# Editing an antibody Fv against a Megalocytivirus CARD protein

The starting design was an antibody Fv that sat across a mostly helical face of a CARD domain-containing protein from Megalocytivirus.

Target sequence: MCSAFSDYESVLRALRMSFLTEFADRHTLMLLMDGLVDVRMLMPDMMVAIKCDTNIRNWARKLIDNACRQGNKVSKVFMILSRSLQPTCAVSVKYASMITQ

Starting design: VH: EVQLQESGPSLVKPSQTLSLTCSVTGDSITIGYISWIRKFPGNKLEYMGYIYNEDNIYYHPSLKSRISITRDTSKNQYYLQLNSVTTEDTATYYCASGSFSVWGAGTTVTVSS VL: DIVLTQSPATLSVTPGDSVSLSCRASQSIGTDLHWYQQKSHESPRLLIKYASLLESGIPSRFSGSGSGTDFTLSINSVETEDFGMYFCQQYLKLPFTFGGGTKLEIK

Predicted starting complex, target first:
Amino acid sequence: MCSAFSDYESVLRALRMSFLTEFADRHTLMLLMDGLVDVRMLMPDMMVAIKCDTNIRNWARKLIDNACRQGNKVSKVFMILSRSLQPTCAVSVKYASMITQ
Amino acid sequence: EVQLQESGPSLVKPSQTLSLTCSVTGDSITIGYISWIRKFPGNKLEYMGYIYNEDNIYYHPSLKSRISITRDTSKNQYYLQLNSVTTEDTATYYCASGSFSVWGAGTTVTVSS
Amino acid sequence: DIVLTQSPATLSVTPGDSVSLSCRASQSIGTDLHWYQQKSHESPRLLIKYASLLESGIPSRFSGSGSGTDFTLSINSVETEDFGMYFCQQYLKLPFTFGGGTKLEIK
């Protein structure tokens, strides 16, 4: 089957550890959460629950895992928003290479 | 480009139900969810609740027994109902976007005999 | 509920003065604090999000700082359009809560 369909969910899962290392910044993660809330891909009560954790790395874990769990569309938007916030991180560089094919 | 506008009665009698509408115009994709906030005389602001969808609605605990927040997505309208009002519910009522970057103009409601 | 205490209640200044407005939280909120301006007969206008990030379209004379429980909004060289009410808001826990406000008025 020849497909123009990109598997953003699988790519995002593969880049999980890179994301956790590169996005463990409080303000960047807060901006990512706002972006996801604004496009109805993160529920407000989940955003509040994530922020209860004092370990910022756990915010990153919960956000990427939630995006992957919601499927390909949410994973794509997650990568787009990540690129807008940190264009040099592995998730963002990979997304850029996927859209230039 | 997104605009929010509240509408409803300016005067409600005690024990009646206050019903307000928030109408959304422009690009609704970036609005996220809708929150209701009120400002009392004396400039005190109270967050009343939000609606994300019909299965994800939040009410302030002090209002939970008498508040209802609903929506009609086909009309891009969001609704606030507050039952059994008293003079202490006199306030200016606002709807706001999920990130609070866009607010409606507000509508002032007086609860009085 | 997280209580936000703003001080002073009123601040009287001459245009051109630089001012600082205080907001204190009853418990740590990290940097989950927003600042709003509200002029007479207008809705609140978001100025600063997450304690220090300037909202798009807001003049650079506005700045925010702080973390934990103590936060400051600073206005460098107040202009005549800056007079009005200023509110802080915590965005960490539901219900979101607001400070009581600081009125910035002309001396």

Numbering runs sequentially along each chain, and binder residues are marked heavy or light. The heavy chain covered the target from V37 to D45, with heavy G32 hydrogen-bonded to D38 and R40, and heavy Y33, Y50 and Y52 gathered around P44. Light Y50 and L53 lay along the target helix from H27 to D34, while light D32 formed salt bridges with target R26 and K51. Light CDR3 met target M47, V48 and K51.

All structures and binding outcomes here were predicted by computation, and none was measured. Each mutant was built on and compared with the best design so far, called the reference.

## 1. Heavy G32R

Carrying heavy G32R, the binder was predicted to attach far less firmly. The glycine backbone, in CDR1, had hydrogen-bonded to target R40 and the backbone of D38. The mutant could not be placed reliably, perhaps because such a close approach left no room for arginine, whose charge would also oppose R40.

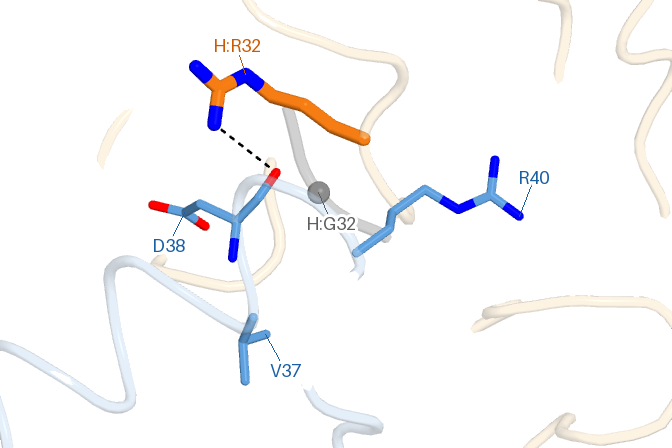
Heavy G32R, with the old residue in gray, the new side chain in orange and target V37, D38 and R40 in blue. Each close-up shows one of several predicted models, with close polar atoms joined by dashes; the description keeps to bonds found in a majority of the models.

## 2. Light D32F/L92F

With light D32F/L92F in place, predicted binding was far weaker than for the reference. Both original residues had rested against target K51, and the aspartate had paired with its charge and that of R26. No dependable complex emerged. The lost salt bridges are a plausible cause, although the edits were not separated.

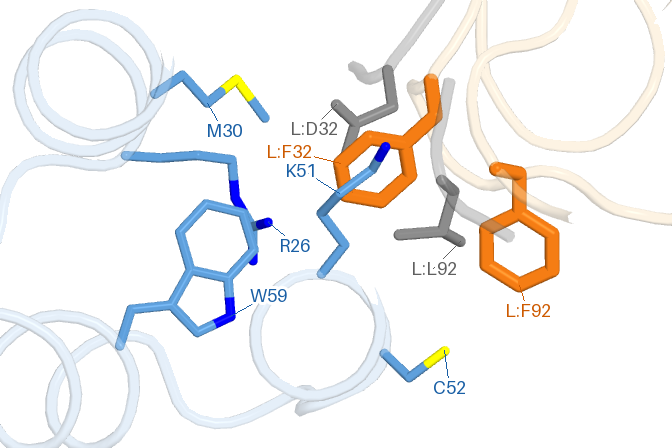
Light D32F/L92F beside target R26, M30, K51, C52 and W59.

## 3. Heavy Y50W

For heavy Y50W, the computed binding verdict was neutral. The CDR2 tyrosine had touched target P44 and hydrogen-bonded to the D45 backbone, whereas tryptophan lay against both without that bond. Heavy N56 gained packing with target D45, and light D32 lost packing with target K51. These changes apparently cancelled, and the edit was not kept.

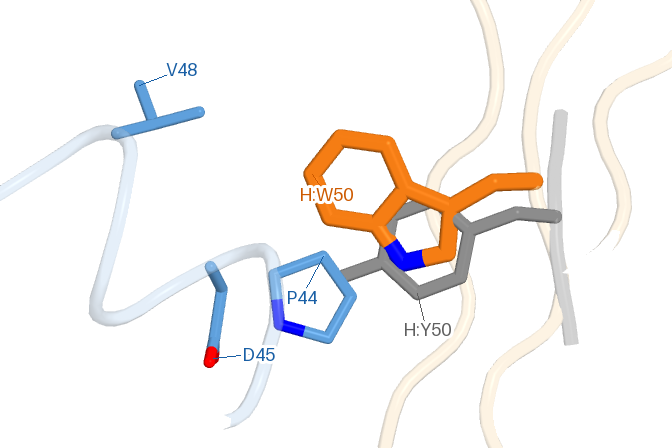
Heavy Y50W with target P44, D45 and V48.

## 4. Heavy Y52F/S99Q

Swapping in heavy Y52F/S99Q gave a stronger predicted binder. Heavy F52 gave up the tyrosine's bond to the target R40 backbone, but bonded to R40 through its own backbone and added L42 to its packing. In CDR3, heavy S99 had only grazed target D38, while the longer glutamine hydrogen-bonded to it and leaned on D34. Either edit could have supplied the gain, and both entered the reference.

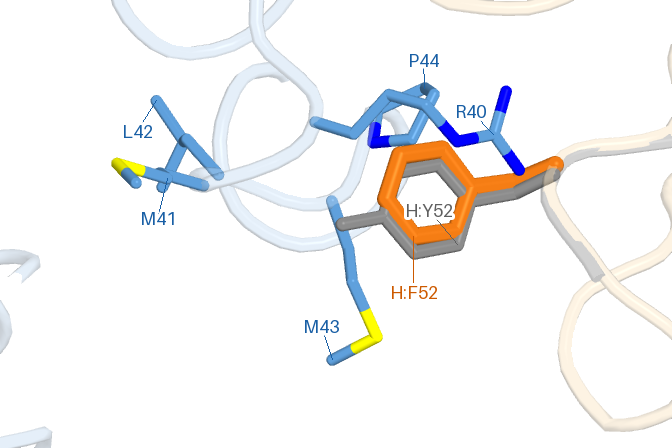
Heavy Y52F against the target stretch from R40 to P44.

## 5. Heavy Y33K / light L94Y

Carrying heavy Y33K / light L94Y, the binder was expected to hold much less firmly. Heavy Y33 had covered target V37 and P44, and light L94 had touched target V48. The mutant's placement was uncertain. A charge on a nonpolar patch or crowding by the larger tyrosine could have been responsible.

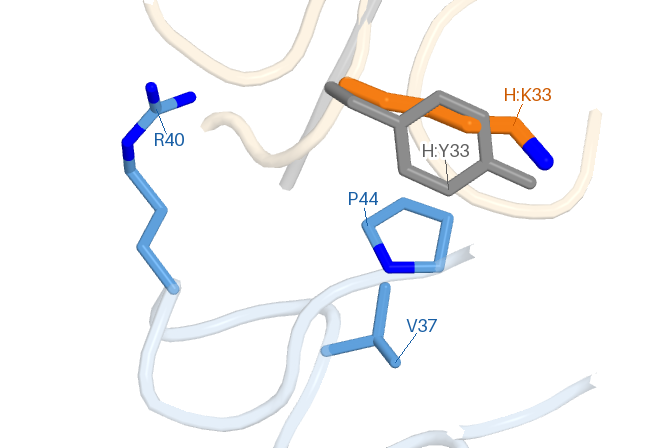
Heavy Y33K, overlaid on the reference pose, near target V37, R40 and P44.

## 6. Heavy Y50E/N56E

With heavy Y50E/N56E in place, modelled binding fell far below the reference. Both original side chains had hydrogen-bonded to target D45, the tyrosine to its backbone. There was no trustworthy pose to inspect, but glutamates beside that aspartate would probably be repelled.

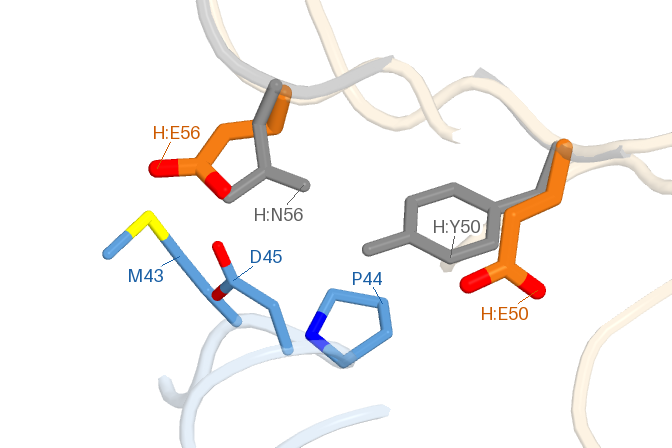
Heavy Y50E/N56E, overlaid on the reference pose, near target M43, P44 and D45.

## 7. Heavy Y50N / light Y91R

The predicted verdict on heavy Y50N / light Y91R was strongly unfavorable. The edits removed the rings that had met target P44 and M47, respectively, and the binder found no well-defined position. Lost aromatic packing may have mattered, but this mutant alone could not show on which chain.

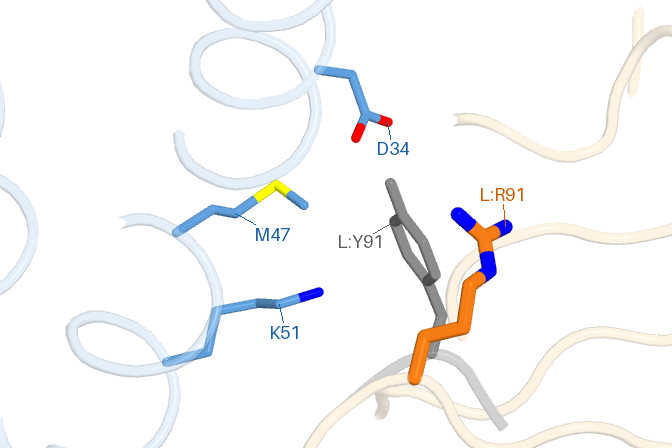
Light Y91R with target D34, M47 and K51.

## 8. Light Y50N/L53Y

Swapping in light Y50N/L53Y left a far weaker predicted binder. In CDR2, light Y50 had spread over target M30, L31 and D34 and hydrogen-bonded to D34, while light L53 also touched target L31. The new contacts could not be assigned reliably. Asparagine was probably too small to cover this helix, though the added tyrosine may also have interfered.

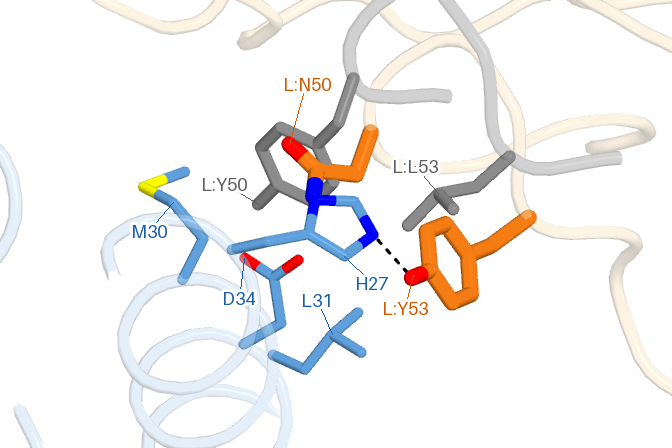
Light Y50N/L53Y along target H27, M30, L31 and D34.

## 9. Heavy N53Q / light Y50H

Carrying heavy N53Q / light Y50H, the binder was predicted to attach less firmly. Heavy position 53 made no consistent contact before or after. Light H50 kept the bond to target D34 and the contact with M30, but no longer packed against L31 or D34. The pose shifted, and light T31 lost a bond to target H27. The smaller ring seems the likelier cause.

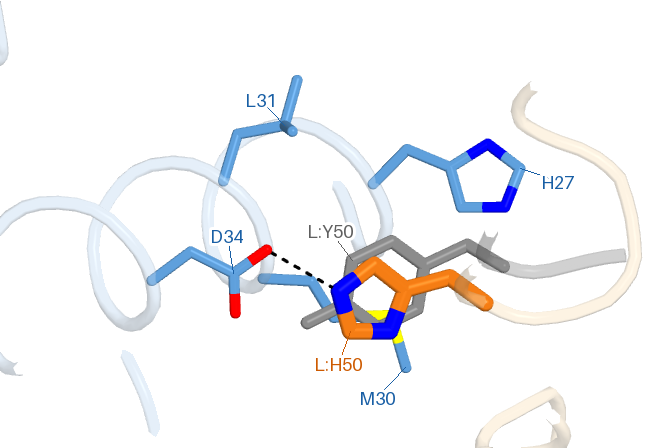
Light Y50H beside target H27, M30, L31 and D34.

## 10. Light Y50M

With light Y50M in place, computed binding was much weaker than for the reference, and no credible pose resulted. Methionine is hydrophobic, but has neither the flat ring that covered target M30 and L31 nor a hydroxyl for D34. This single edit suggested that the site needed more than nonpolar bulk.

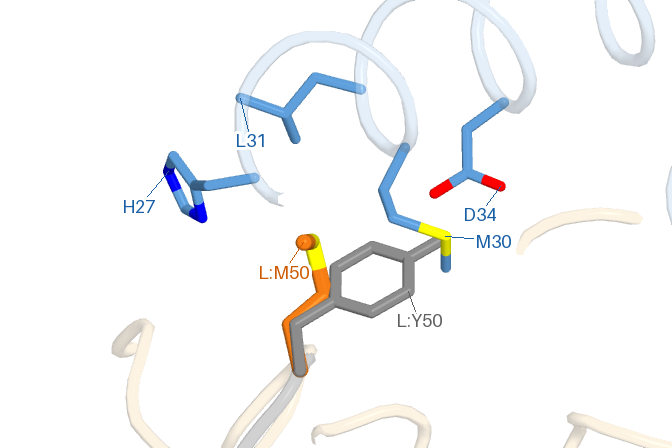
Light Y50M facing target H27, M30, L31 and D34.

## 11. Heavy Y50W

For heavy Y50W, now made alongside heavy F52 and Q99, the predicted verdict was favorable, and the mutant became the reference. Tryptophan again lay against target P44 and D45. Elsewhere, heavy F52, heavy N56 and light D32 lost packing with target L42, M43 and M30, respectively, so the contacts did not readily explain the gain. The contrast with mutant 3 suggests that the edit's value depended on its background.

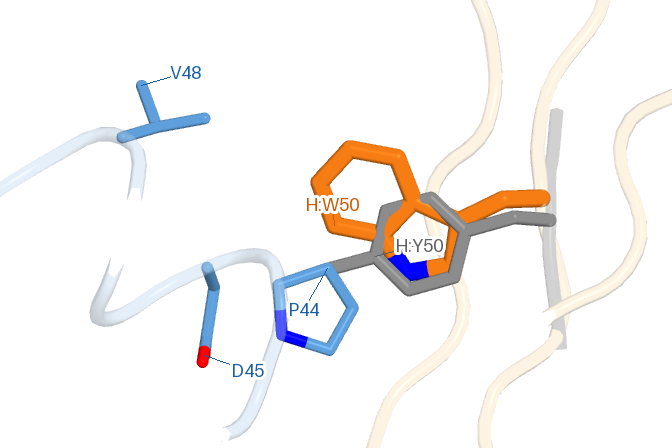
Heavy Y50W beside target P44, D45 and V48.

## 12. Heavy F52K / light K49W

Swapping in heavy F52K / light K49W made the binder far weaker in the prediction. Heavy F52 had nestled against target R40, M43 and P44, whereas light K49, in the framework, had scarcely reached target L31. The complex could not be modelled with confidence. Trading the ring for a positive charge beside target R40 is the more obvious suspect, though it was not tested alone.

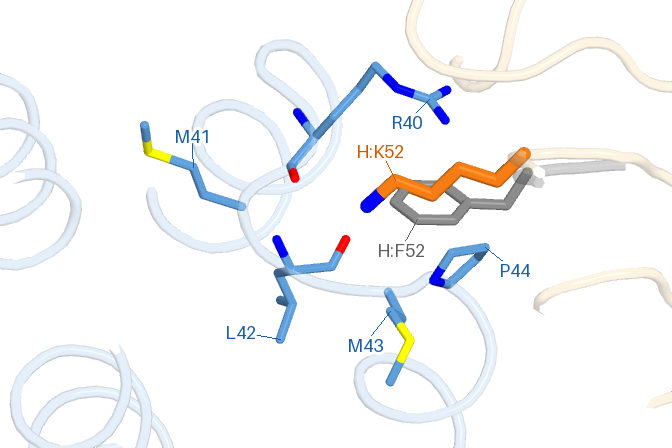
Heavy F52K, overlaid on the reference pose, with target R40 through P44.

## 13. Heavy Q99Y / light L94Y

Carrying heavy Q99Y / light L94Y, the binder was expected to attach far less firmly. Heavy Q99 had engaged target D34 and D38, and light L94 had met target V48. With no reliable pose, crowding at either site remained a guess. Light L94Y also appeared in mutant 5, which casts suspicion on it without isolating it.

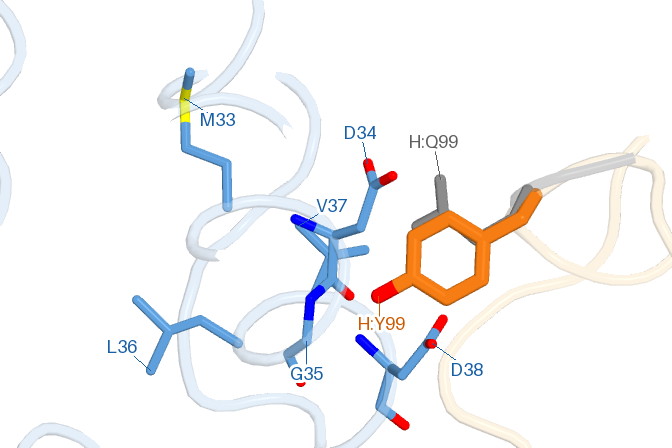
Heavy Q99Y, overlaid on the reference pose, with target M33 through D38.

## 14. Heavy F52Y / light Y91F

With heavy F52Y / light Y91F in place, predicted binding was far weaker than for the reference. Heavy Y52 retained its packing and added hydrogen bonds to the backbone of target R40 and L42. Light F91 kept its backbone bond to target K51 but lost touch with M47. These modest changes did not explain so large a drop.

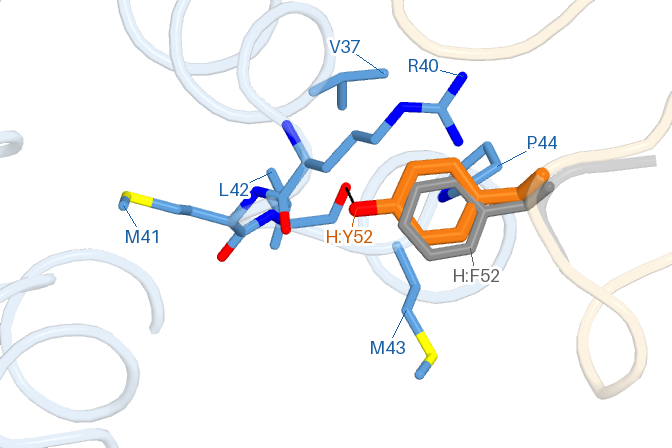
Heavy F52Y near target V37 and R40 through P44.

## 15. Heavy D55G / light Y91R

The computed verdict on heavy D55G / light Y91R was favorable, and both edits joined the reference. Heavy position 55 had no lasting target contact in either form. Light R91 lost the packing with target M47 and kept its backbone bond to K51. The light chain also gained packing with target M30 and L31 while losing its bonds to R26.

Both edits made the binder more positive, which may have suited a site bearing target D34, D38 and D45. Arginine's acceptance here also pointed toward heavy Y50N as the liability in mutant 7, although the backgrounds differed.

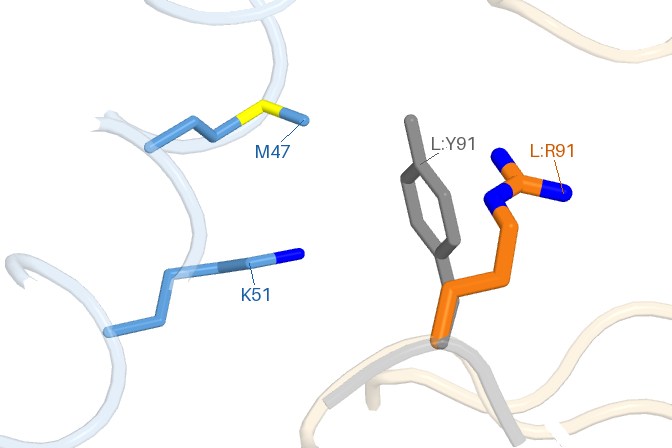
Light Y91R beside target M47 and K51.

## 16. Heavy N53F

Swapping in heavy N53F produced a much weaker predicted binder. Asparagine had only brushed target R40, and phenylalanine pressed against it. R40 then bonded to the backbones of heavy S28 and I31 in place of heavy G32 and F52, and heavy N56 lost packing with target D45. The new ring seems to have disrupted a better arrangement around the arginine.

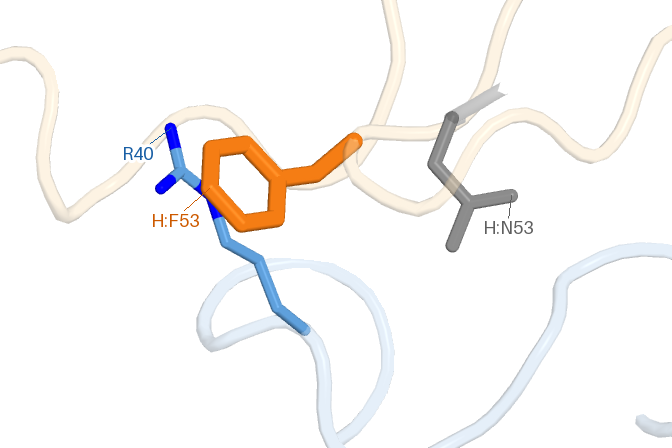
Heavy N53F at target R40, with the earlier binder overlaid on the new pose.

## 17. Light L53M

Carrying light L53M, the binder was predicted to attach about as firmly as the reference. Methionine touched target H27 and L31 as leucine had, consistent with their similar size and nonpolar character. Light D32 and Y50 lost some contact with the same helix at little apparent cost. The edit was not retained.

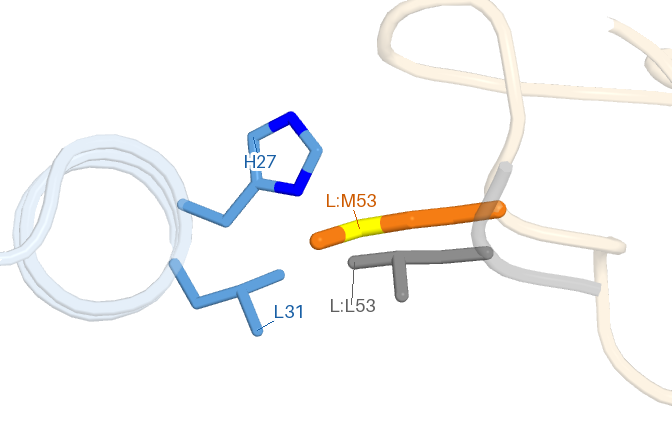
Light L53M against target H27 and L31.

## 18. Light D32E/L94F

With light D32E/L94F in place, modelled binding was far weaker than for the reference. Light E32 preserved the salt bridge to target K51, and light F94 reached target P44 as well as V48. However, heavy W50 and N56 lost packing with target D45, and target R40 exchanged its bond to heavy F52 for one to heavy Y78. The extra bulk may have unsettled the heavy chain, though neither edit was isolated.

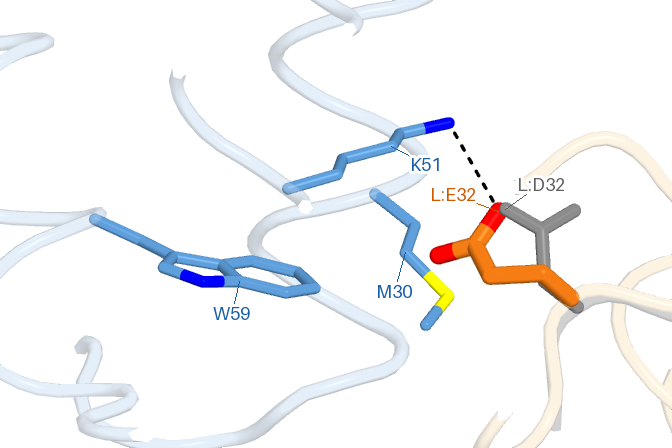
Light D32E with target M30, K51 and W59.

## The best design and what the target favors

Mutant 15 was the best overall, combining heavy Y50W/Y52F/D55G/S99Q with light Y91R. It was predicted to bind far better than the starting design, with a confidently modelled interface.

Final design: VH: EVQLQESGPSLVKPSQTLSLTCSVTGDSITIGYISWIRKFPGNKLEYMGWIFNEGNIYYHPSLKSRISITRDTSKNQYYLQLNSVTTEDTATYYCASGQFSVWGAGTTVTVSS VL: DIVLTQSPATLSVTPGDSVSLSCRASQSIGTDLHWYQQKSHESPRLLIKYASLLESGIPSRFSGSGSGTDFTLSINSVETEDFGMYFCQQRLKLPFTFGGGTKLEIK

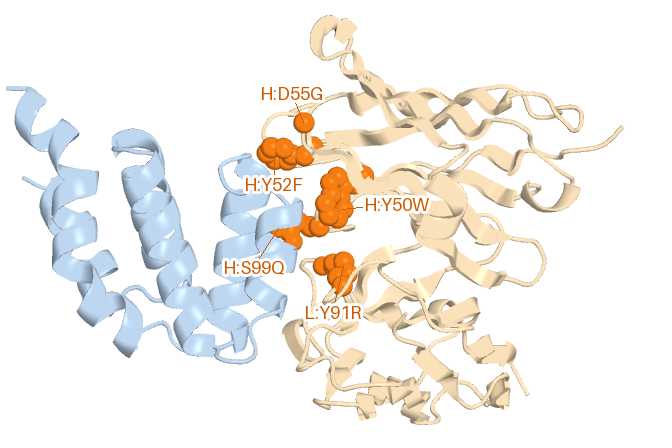
The whole final complex, with the target in pale blue, the binder in pale orange and side chains that differ from the start as orange spheres.

On the heavy chain, the predictions favored aromatic Y33, W50 and F52 around target P44. They also favored uncharged hydrogen-bonding partners for the target's acids, with heavy N56 at D45 and heavy Q99 at D38. Glycine at heavy 32 allowed a close backbone approach to target D38 and R40.

On the light chain, they favored Y50, whose ring and hydroxyl suited the target's M30, L31 and D34, along with light D32 opposite target K51. Light L92, L94 and F96 supplied nonpolar contact at target K51 and V48, and light position 53 accepted leucine or methionine. Heavy G55 and light R91 were favored as a pair.

The predictions argued against bulky residues at heavy 32 or 53, acids facing target D45, and replacing light Y50. Lysine in place of the heavy-chain rings and aromatics at light 94 also fared poorly, though only ever alongside other edits. Added contacts did not reliably improve predicted binding, particularly when the existing bonds to target R40 were disturbed.